Substitutions in an antibody Fv against ThiS

The target is the sulfur carrier protein ThiS from Verrucomicrobiota.

Target sequence: MSIQLNGKPHPLTAPITLSALLESLGLGGKPVVAELNGQPVLPRNFPSSQIQPGDSLEIITLAAGG

Starting Fv, numbered sequentially along each chain: VH: QVQLLQSGAELVRPGSSVKISCKASGYTSTYVTMHWVKQRPGQGLEWIGQIYFRRLDTHYNGNFRDKATLTADKSSSTAYMHLSSLTSEDSAVYFCARVSVLYGEEEYWGQGTLVTVSA VL: DIQMTQSPASLSVSVGETVTITCRASENINNYLIWYQQKQGKSPQLLVYAADNLADGVPSRFSGSGSGTQYSLKINSLQSEDFGSYYCQHDWNYPYTFGAGTKLEIK

A model of the two together, with the target as the first chain:
């Protein structure tokens, strides 16, 4: 079981929060934009937003200056 | 840091339409959702809808789906709301709110635009 | 649509008192709960997001709590600048509905 992460399969067998996923990718606290199934996730809701198997997630990292 | 400036007050007749603008200045990007909120005199807040600047996709409160149309011009950092077929029930102050989807950015509100629909 | 039932509709209190405003959602909103303050003639200002996180610059006498369908805003030791209207809103599913508001007045 997996999600699509930036267009590529990423293993996921149980739901996790977006905050936890970002931490696992080394992106916790970083200036990122997350779009879940084509919809932006507001950063204030990262701790509560669930990512489930079958989801499509796009993470956009913005380089220095942001 | 960011300022939102809405277009001026409108006094219009029933059956007409208006287009309200909300321009962001200062540091701006397309990673924002612009929300619109209605407040009738002495009443509470009502969410109309939002537009996500990056994709220009919209979501509406069903009560406004045949009333309001949201658009945006990314190059000028301006959101627009078109209200059609105006009645006295549309007389209100309309606010825009800029809610960033970039981690670490703050929420900003426009000053409001008064629309008065009178015979 | 998720309905937000906010109570009380109005409250007349004195400076220094503690107040609690409640908001009930018609279905689980998973802590996607926002509190706004609005002064007469002004735009709303963010107080609390994700049920219990204070926005920057909000005094610590404000606190949010709750989960599931039941949420509260508490103001300890009320100050004169706290009078105005308060609104809850959810941002769980579209549409992002508001509660009807609570008007907080000087006794």
């Amino acid at each position: 079981m997996s999600i699509q992460l930036n267009g590529k399969p990423h293993p996921l067998t149980a739901p996790i929060t977006l905050s936890a996923l970002l931490e696992s990718l080394g992106l916790g606290g970083k200036p990122v934009v997350a779009e879940l199934n084509g919809q932006p996730v507001l950063p204030r809701n990262f701790p509560s937003s669930q990512i489930q198997p079958g989801d499509s997630l796009e993470i956009i990292t913005l380089a220095a200056g942001g | 840091q960011v300022q939102l400036l809405q277009s001026g007050a409108e006094l219009v007749r029933p059956g007409s339409s208006v287009k309200i603008s909300c321009k962001a200045s200062g540091y701006t990007s397309t990673y924002v959702t612009m929300h619109w909120v209605k407040q009738r005199p002495g009443q509470g807040l009502e969410w109309i809808g939002q537009i996500y600047f990056r994709r220009l996709d919209t979501h509406y409160n069903g009560n406004f789906r045949d009333k309001a149309t949201l658009t945006a011009d990314k190059s000028s950092s301006t959101a627009y709301m078109h209200l059609s077929s105006l009645t006295s029930e549309d007389s209100a102050v309309y606010f825009c709110a800029r809610v960033s989807v970039l981690y670490g950015e703050e929420e900003y509100w426009g000053q409001g635009t008064l629309v008065t629909v009178s015979a | 649509d998720i309905q937000m039932t906010q109570s009380p509709a109005s409250l007349s209190v004195s400076v220094g008192e503690t107040v609690t405003i409640t908001c009930r959602a018609s279905e689980n909103i998973n802590n996607y709960l926002i509190w706004y303050q609005q002064k007469q003639g002004k735009s709303p200002q963010l107080l609390v997001y994700a049920a219990d996180n204070l926005a920057d610059g909000v005094p610590s006498r404000f606190s949010g709590s709750g989960s599931g369908t039941q949420y509260s805003l508490k103001i300890n030791s009320l100050q004169s600048e706290d009078f105005g209207s308060y609104y809850c809103q959810h941002d769980w599913n579209y549409p992002y509905t508001f509660g009807a508001g609570t008007k907080l007045e000087i006794k």

None of these binders was made or assayed, so every structure and outcome is a computed prediction.

1. The binder bearing heavy-chain Tyr52→His + light-chain Tyr49→Gln was predicted to fall far below the starting design. Tyr52, in CDR-H2, had hydrogen-bonded to target Glu35 and packed against it and Pro40, while framework Tyr49 had rested on target Arg44. Both replacements were smaller and more polar, which may have weakened two patches at once. No reliable pose emerged to test that idea.

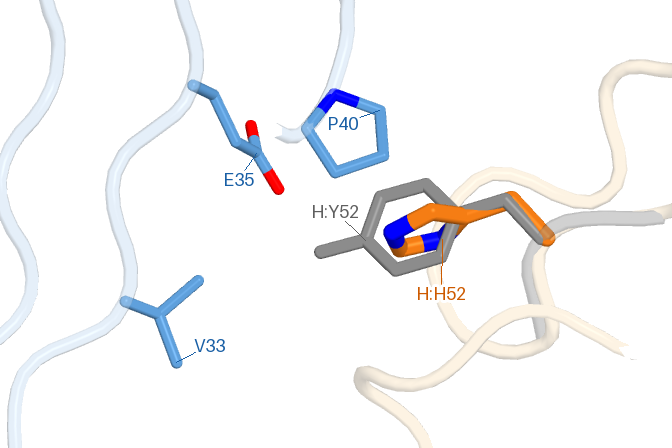
Heavy-chain Tyr52→His laid onto the earlier pose near target Val33, Glu35 and Pro40, with the old side chain gray, the new one orange and target residues blue. Each close-up shows one of several predicted models, with close polar atoms joined by dashes; some don't hold up in repeat predictions, and the text doesn't count them.

2. The heavy-chain Leu102→Ile + Glu107→Gly variant was expected to lose affinity. In CDR-H3, Leu102 had covered target Pro31, Val32, Val33 and Leu62, but isoleucine, which branches closer to the backbone, reached only Leu62. Glycine gave up Glu107's salt bridge to target Arg44, and light-chain Asp91 lost its hydrogen bond to target Asn45. Either substitution could have been responsible, and the starting design remained the working design.

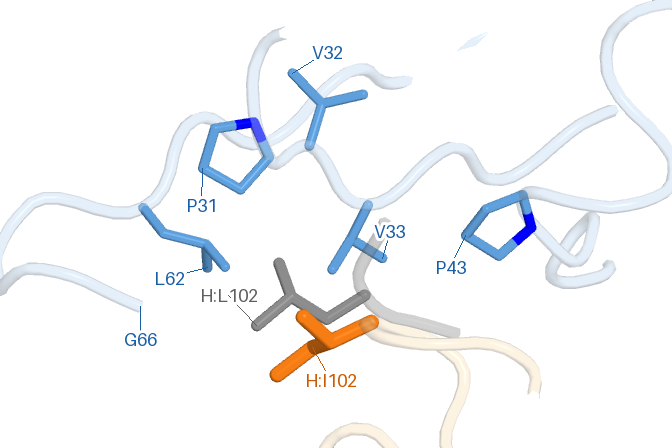
Heavy-chain Leu102→Ile near target Pro31, Val32, Val33 and Leu62.

3. With light-chain Tyr32→Asn + Tyr94→Phe, the binder likely ranked above the working design. Tyr32, in CDR-L1, had packed on target Asn45 and Ser48 and hydrogen-bonded to the Ser49 backbone. Asparagine instead hydrogen-bonded to Ser48, so a compact amide may suit this polar patch. Position 94 only grazed target Gln39 with either ring, and heavy-chain Leu102 slipped off target Pro31 and Val32. Credit could not be divided, and both substitutions were carried forward.

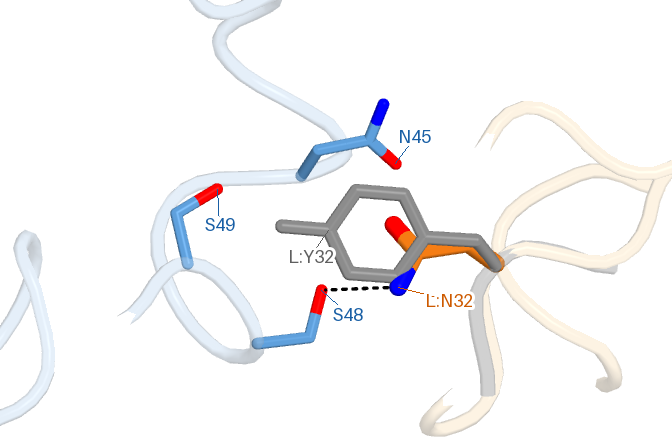
Light-chain Tyr32→Asn near target Asn45, Ser48 and Ser49.

4. The binder bearing light-chain Asp91→Trp was predicted to do far worse than the working design. This CDR-L3 aspartate had formed a salt bridge with target Arg44 and a hydrogen bond with Asn45. The model could not place the variant with confidence, plausibly because tryptophan removed the charge and brought a bulky ring into a polar site.

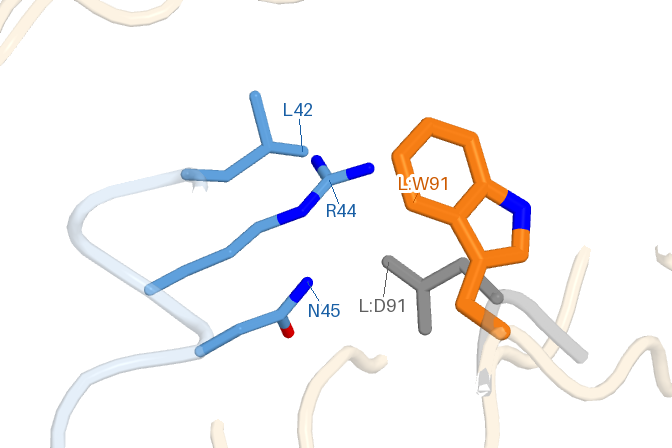
Light-chain Asp91→Trp near target Leu42, Arg44 and Asn45.

5. The heavy-chain Tyr52→Lys + Arg54→Tyr variant was expected to bind more weakly. Lysine kept the packing on target Glu35 and Pro40, formed a salt bridge with Glu35 and hydrogen-bonded to the Gly38 backbone. However, Arg54 had bridged to both target Glu35 and Glu58, and tyrosine, though it bonded to Glu35 and packed on Val33, left Glu58 behind. Heavy-chain Asp57 and His59 also released target Gln39. Shifting the positive charge within CDR-H2 apparently cost more than it returned.

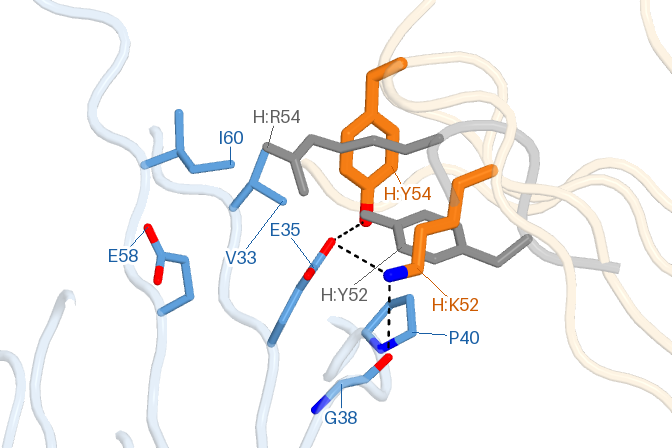
Heavy-chain Tyr52→Lys + Arg54→Tyr near target Val33, Glu35, Gly38, Pro40 and Glu58.

6. With heavy-chain Val32→Pro + Val101→Thr, the binder likely ranked far below the working design. Val101 had sat against target Val33, Pro40 and Leu42, a nonpolar surface where threonine's hydroxyl might lack a partner. Heavy-chain Val32 had no lasting target contact, but proline could have distorted CDR-H1. Without a dependable pose, both explanations remained conjecture.

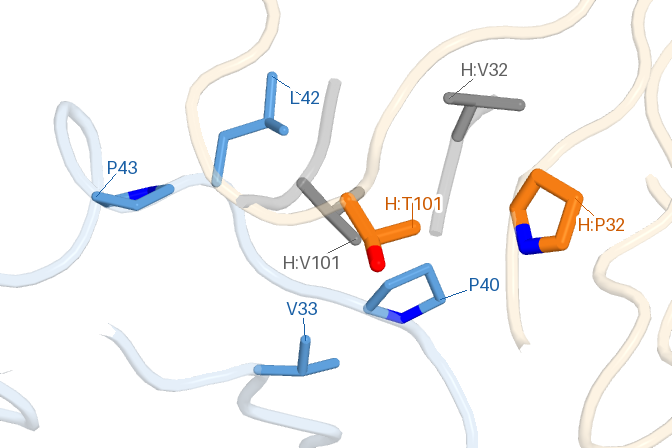
Heavy-chain Val32→Pro + Val101→Thr near target Val33, Pro40 and Leu42.

7. The binder bearing heavy-chain Asp57→Asn + light-chain Asn30→Phe was predicted to outperform the working design. Asp57 had hydrogen-bonded to target Gln39. Asparagine bonded to the target's Gly38 backbone instead, while heavy-chain Gln50 picked up Gln39 and Leu102 lost target Leu62. Removing a negative charge may have helped near this acidic part of the target. Light-chain position 30 only brushed target Ser48 before and after, yet its contribution could not be excluded. Both substitutions joined the working design.

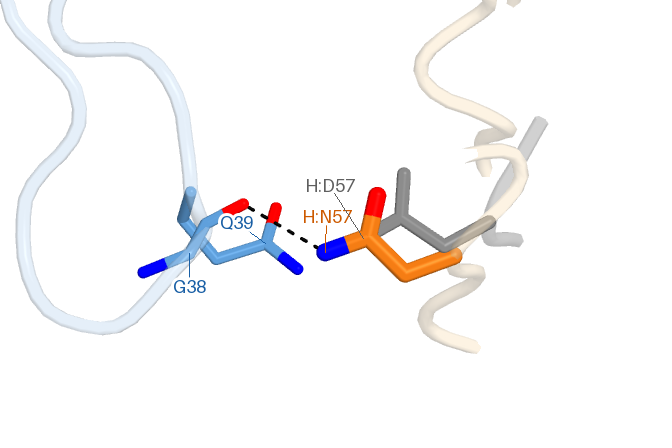
Heavy-chain Asp57→Asn near target Gly38 and Gln39.

8. The heavy-chain Arg55→Tyr variant was expected to lose affinity. Arginine had made salt bridges to target Glu35 and Glu58 and packed on Glu35 and Gly38. Tyrosine kept only Glu35, through packing and a hydrogen bond. A neutral hydroxyl seemed a poor exchange for a positive group that could serve two carboxylates.

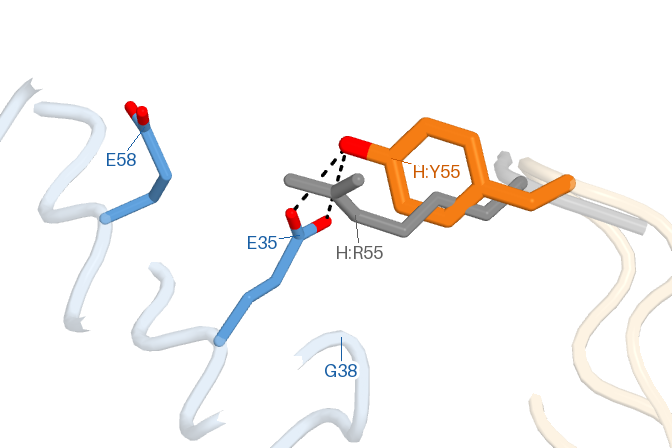
Heavy-chain Arg55→Tyr near target Glu35, Gly38 and Glu58.

9. With light-chain Tyr96→Ile, the binder likely ranked below the working design. Neither side chain touched the target consistently, and heavy-chain Leu102 even regained target Leu62, so the contacts did not explain the result. This end of CDR-L3 often packs against the heavy chain, and the ring may have supported the binding loops.

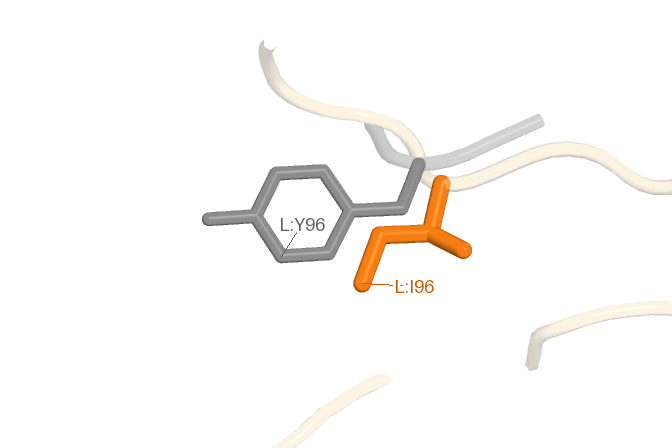
Light-chain Tyr96→Ile, with no target residue close enough to be drawn.

10. The binder bearing light-chain Asp91→Asn was predicted to underperform the working design. Asparagine is about the size of aspartate, yet it lost both the salt bridge to target Arg44 and the hydrogen bond to Asn45, and merely skimmed those residues. Heavy-chain Val101 also came off target Val33, and some new packing elsewhere did not compensate. Together with the tryptophan result, this suggested that the negative charge itself mattered here.

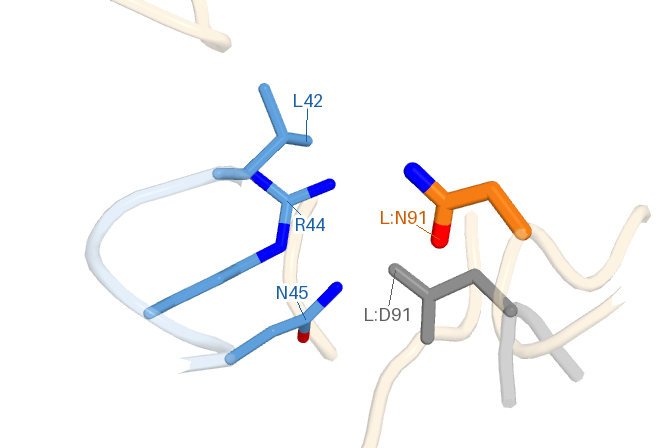
Light-chain Asp91→Asn near target Leu42, Arg44 and Asn45.

11. The heavy-chain Tyr52→Arg + light-chain Tyr49→Phe variant was expected to lose much of its affinity, and it had no trustworthy pose. Phenylalanine retained the ring that had lain against target Arg44. Arginine was the larger change, removing the ring that had packed on target Glu35 and Pro40 and adding a charge close to heavy-chain Arg54 and Arg55. That made it the likelier cause, though neither substitution was tried alone.

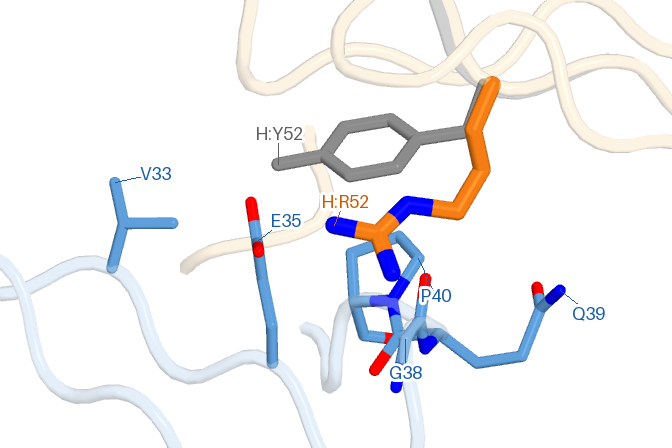
Heavy-chain Tyr52→Arg laid onto the earlier pose near target Glu35, Gly38, Gln39 and Pro40.

12. With heavy-chain Val101→Ile, the binder likely ranked lower than the working design. Isoleucine packed on the same target residues as valine, Val33, Pro40 and Leu42, so the contacts offered no explanation. The site may simply have had little room for an extra carbon.

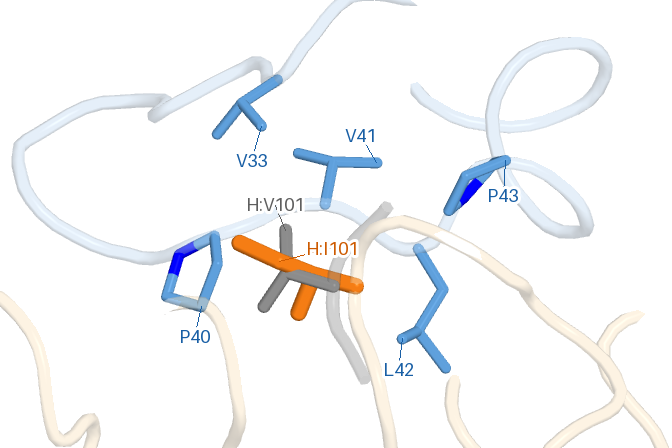
Heavy-chain Val101→Ile near target Val33, Pro40 and Leu42.

13. The binder bearing heavy-chain Arg55→Gly was predicted to fall short of the working design. With no side chain, the position lost its salt bridges to target Glu35 and Glu58 along with its packing on Glu35 and Gly38. Since both a large and a minimal neutral residue had fared worse, arginine's charge and reach were probably what counted.

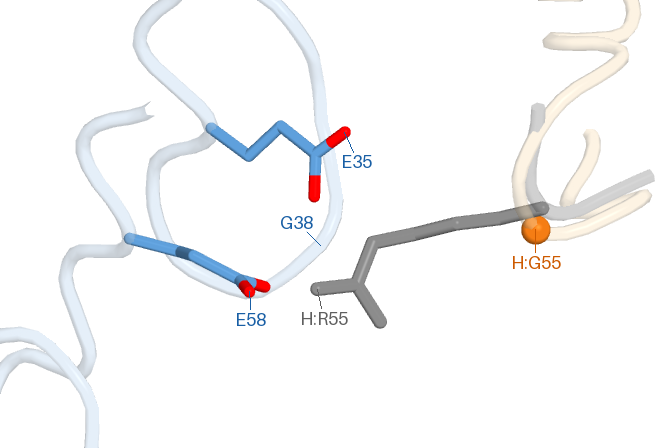
Heavy-chain Arg55→Gly near target Glu35, Gly38 and Glu58.

14. The heavy-chain Arg54→Lys + Asn57→Leu variant was expected to bind less tightly. Arg54 had bridged to target Glu35 and Glu58 and packed on Ile60, whereas lysine scarcely reached Glu35. Leucine lay against target Gly38 but could not replace asparagine's hydrogen bond, and neighboring Arg55 lost its hold on target Gly38 and Glu58. Positive charge alone may not replace arginine's broad guanidinium group, although the leucine could also have caused the decline.

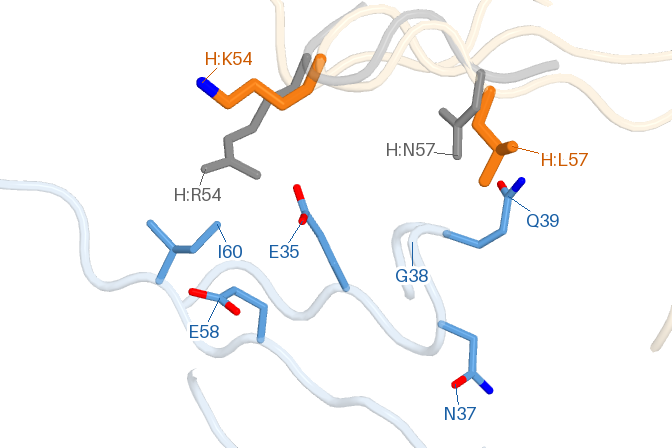
Heavy-chain Arg54→Lys + Asn57→Leu near target Glu35, Gly38, Glu58 and Ile60.

15. With light-chain Tyr49→Leu, the binder likely ranked alongside the working design, which stayed unchanged. Leucine packed on target Arg44 as tyrosine had, and light-chain Asn32 gained a hydrogen bond to target Asn45. Nonpolar bulk seemed sufficient here, without a ring or hydroxyl. This tolerance added to the suspicion that heavy-chain position 52 had driven the losses in candidates 1 and 11.

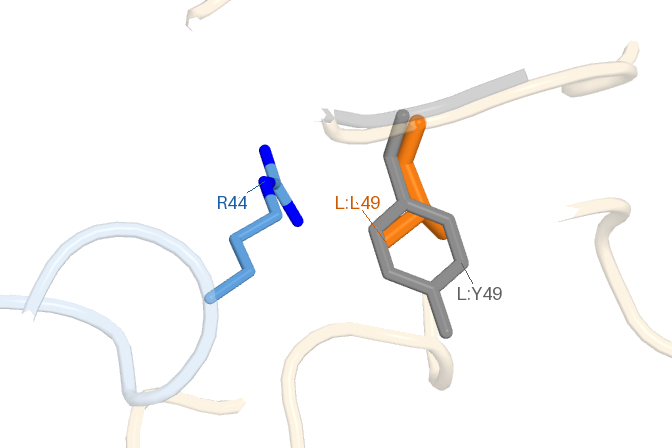
Light-chain Tyr49→Leu near target Arg44.

16. The binder bearing heavy-chain Gly104→Asp was predicted to surpass the working design. Glycine had made no persistent target contact, but aspartate packed on target Pro43 and Arg44 and hydrogen-bonded to the Arg44 backbone. Light-chain Ile34 also packed on Arg44, light-chain Asn32 bonded to target Asn45, and heavy-chain Leu102 recovered target Leu62. Heavy-chain Gln50 and Val99 lost target Gln39 and Leu42, respectively. Carboxylates often accept hydrogen bonds from exposed backbone NH groups at the start of a helix, which may explain the gain, since Asp104 showed no salt bridge. The substitution was kept.

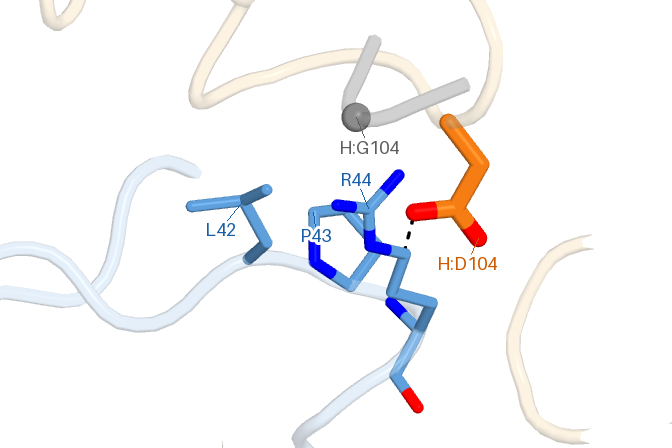
Heavy-chain Gly104→Asp near target Leu42, Pro43 and Arg44.

The best design overall combined heavy-chain Asp57→Asn + Gly104→Asp with light-chain Asn30→Phe + Tyr32→Asn + Tyr94→Phe. It was predicted to bind far better than the starting design, with a confidently modelled interface.

Final sequence: VH: QVQLLQSGAELVRPGSSVKISCKASGYTSTYVTMHWVKQRPGQGLEWIGQIYFRRLNTHYNGNFRDKATLTADKSSSTAYMHLSSLTSEDSAVYFCARVSVLYDEEEYWGQGTLVTVSA VL: DIQMTQSPASLSVSVGETVTITCRASENIFNNLIWYQQKQGKSPQLLVYAADNLADGVPSRFSGSGSGTQYSLKINSLQSEDFGSYYCQHDWNFPYTFGAGTKLEIK

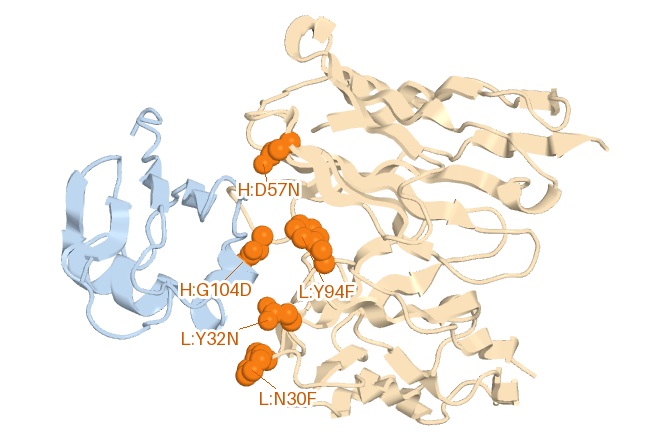
The whole final complex, with the target pale blue, the binder pale orange and side chains that differ from the start as orange spheres.

The predictions favored matching three kinds of surface on ThiS. The acidic pair, Glu35 and Glu58, was best met by arginines at heavy-chain 54 and 55, with Tyr52 against target Glu35 and Pro40 and Asn57 bonding to the target's Gly38 backbone. The nonpolar stretch of target Val33, Pro40, Leu42, Ile60 and Leu62 suited closely fitting hydrophobic side chains: heavy-chain Val101, Leu102 and Tyr31, the last never varied. The helix from target Pro43 to Ser48 favored aspartates at light-chain 91 and heavy-chain 104, a small polar residue such as light-chain Asn32, and tyrosine or leucine at light-chain 49.

The same predictions argued against neutralizing light-chain Asp91 or heavy-chain Arg55, enlarging heavy-chain Val101, or exchanging light-chain Tyr96 for isoleucine, despite its distance from the target. Replacing heavy-chain Tyr52, Arg54 or Leu102 also looked unfavorable, though that evidence came only from paired substitutions.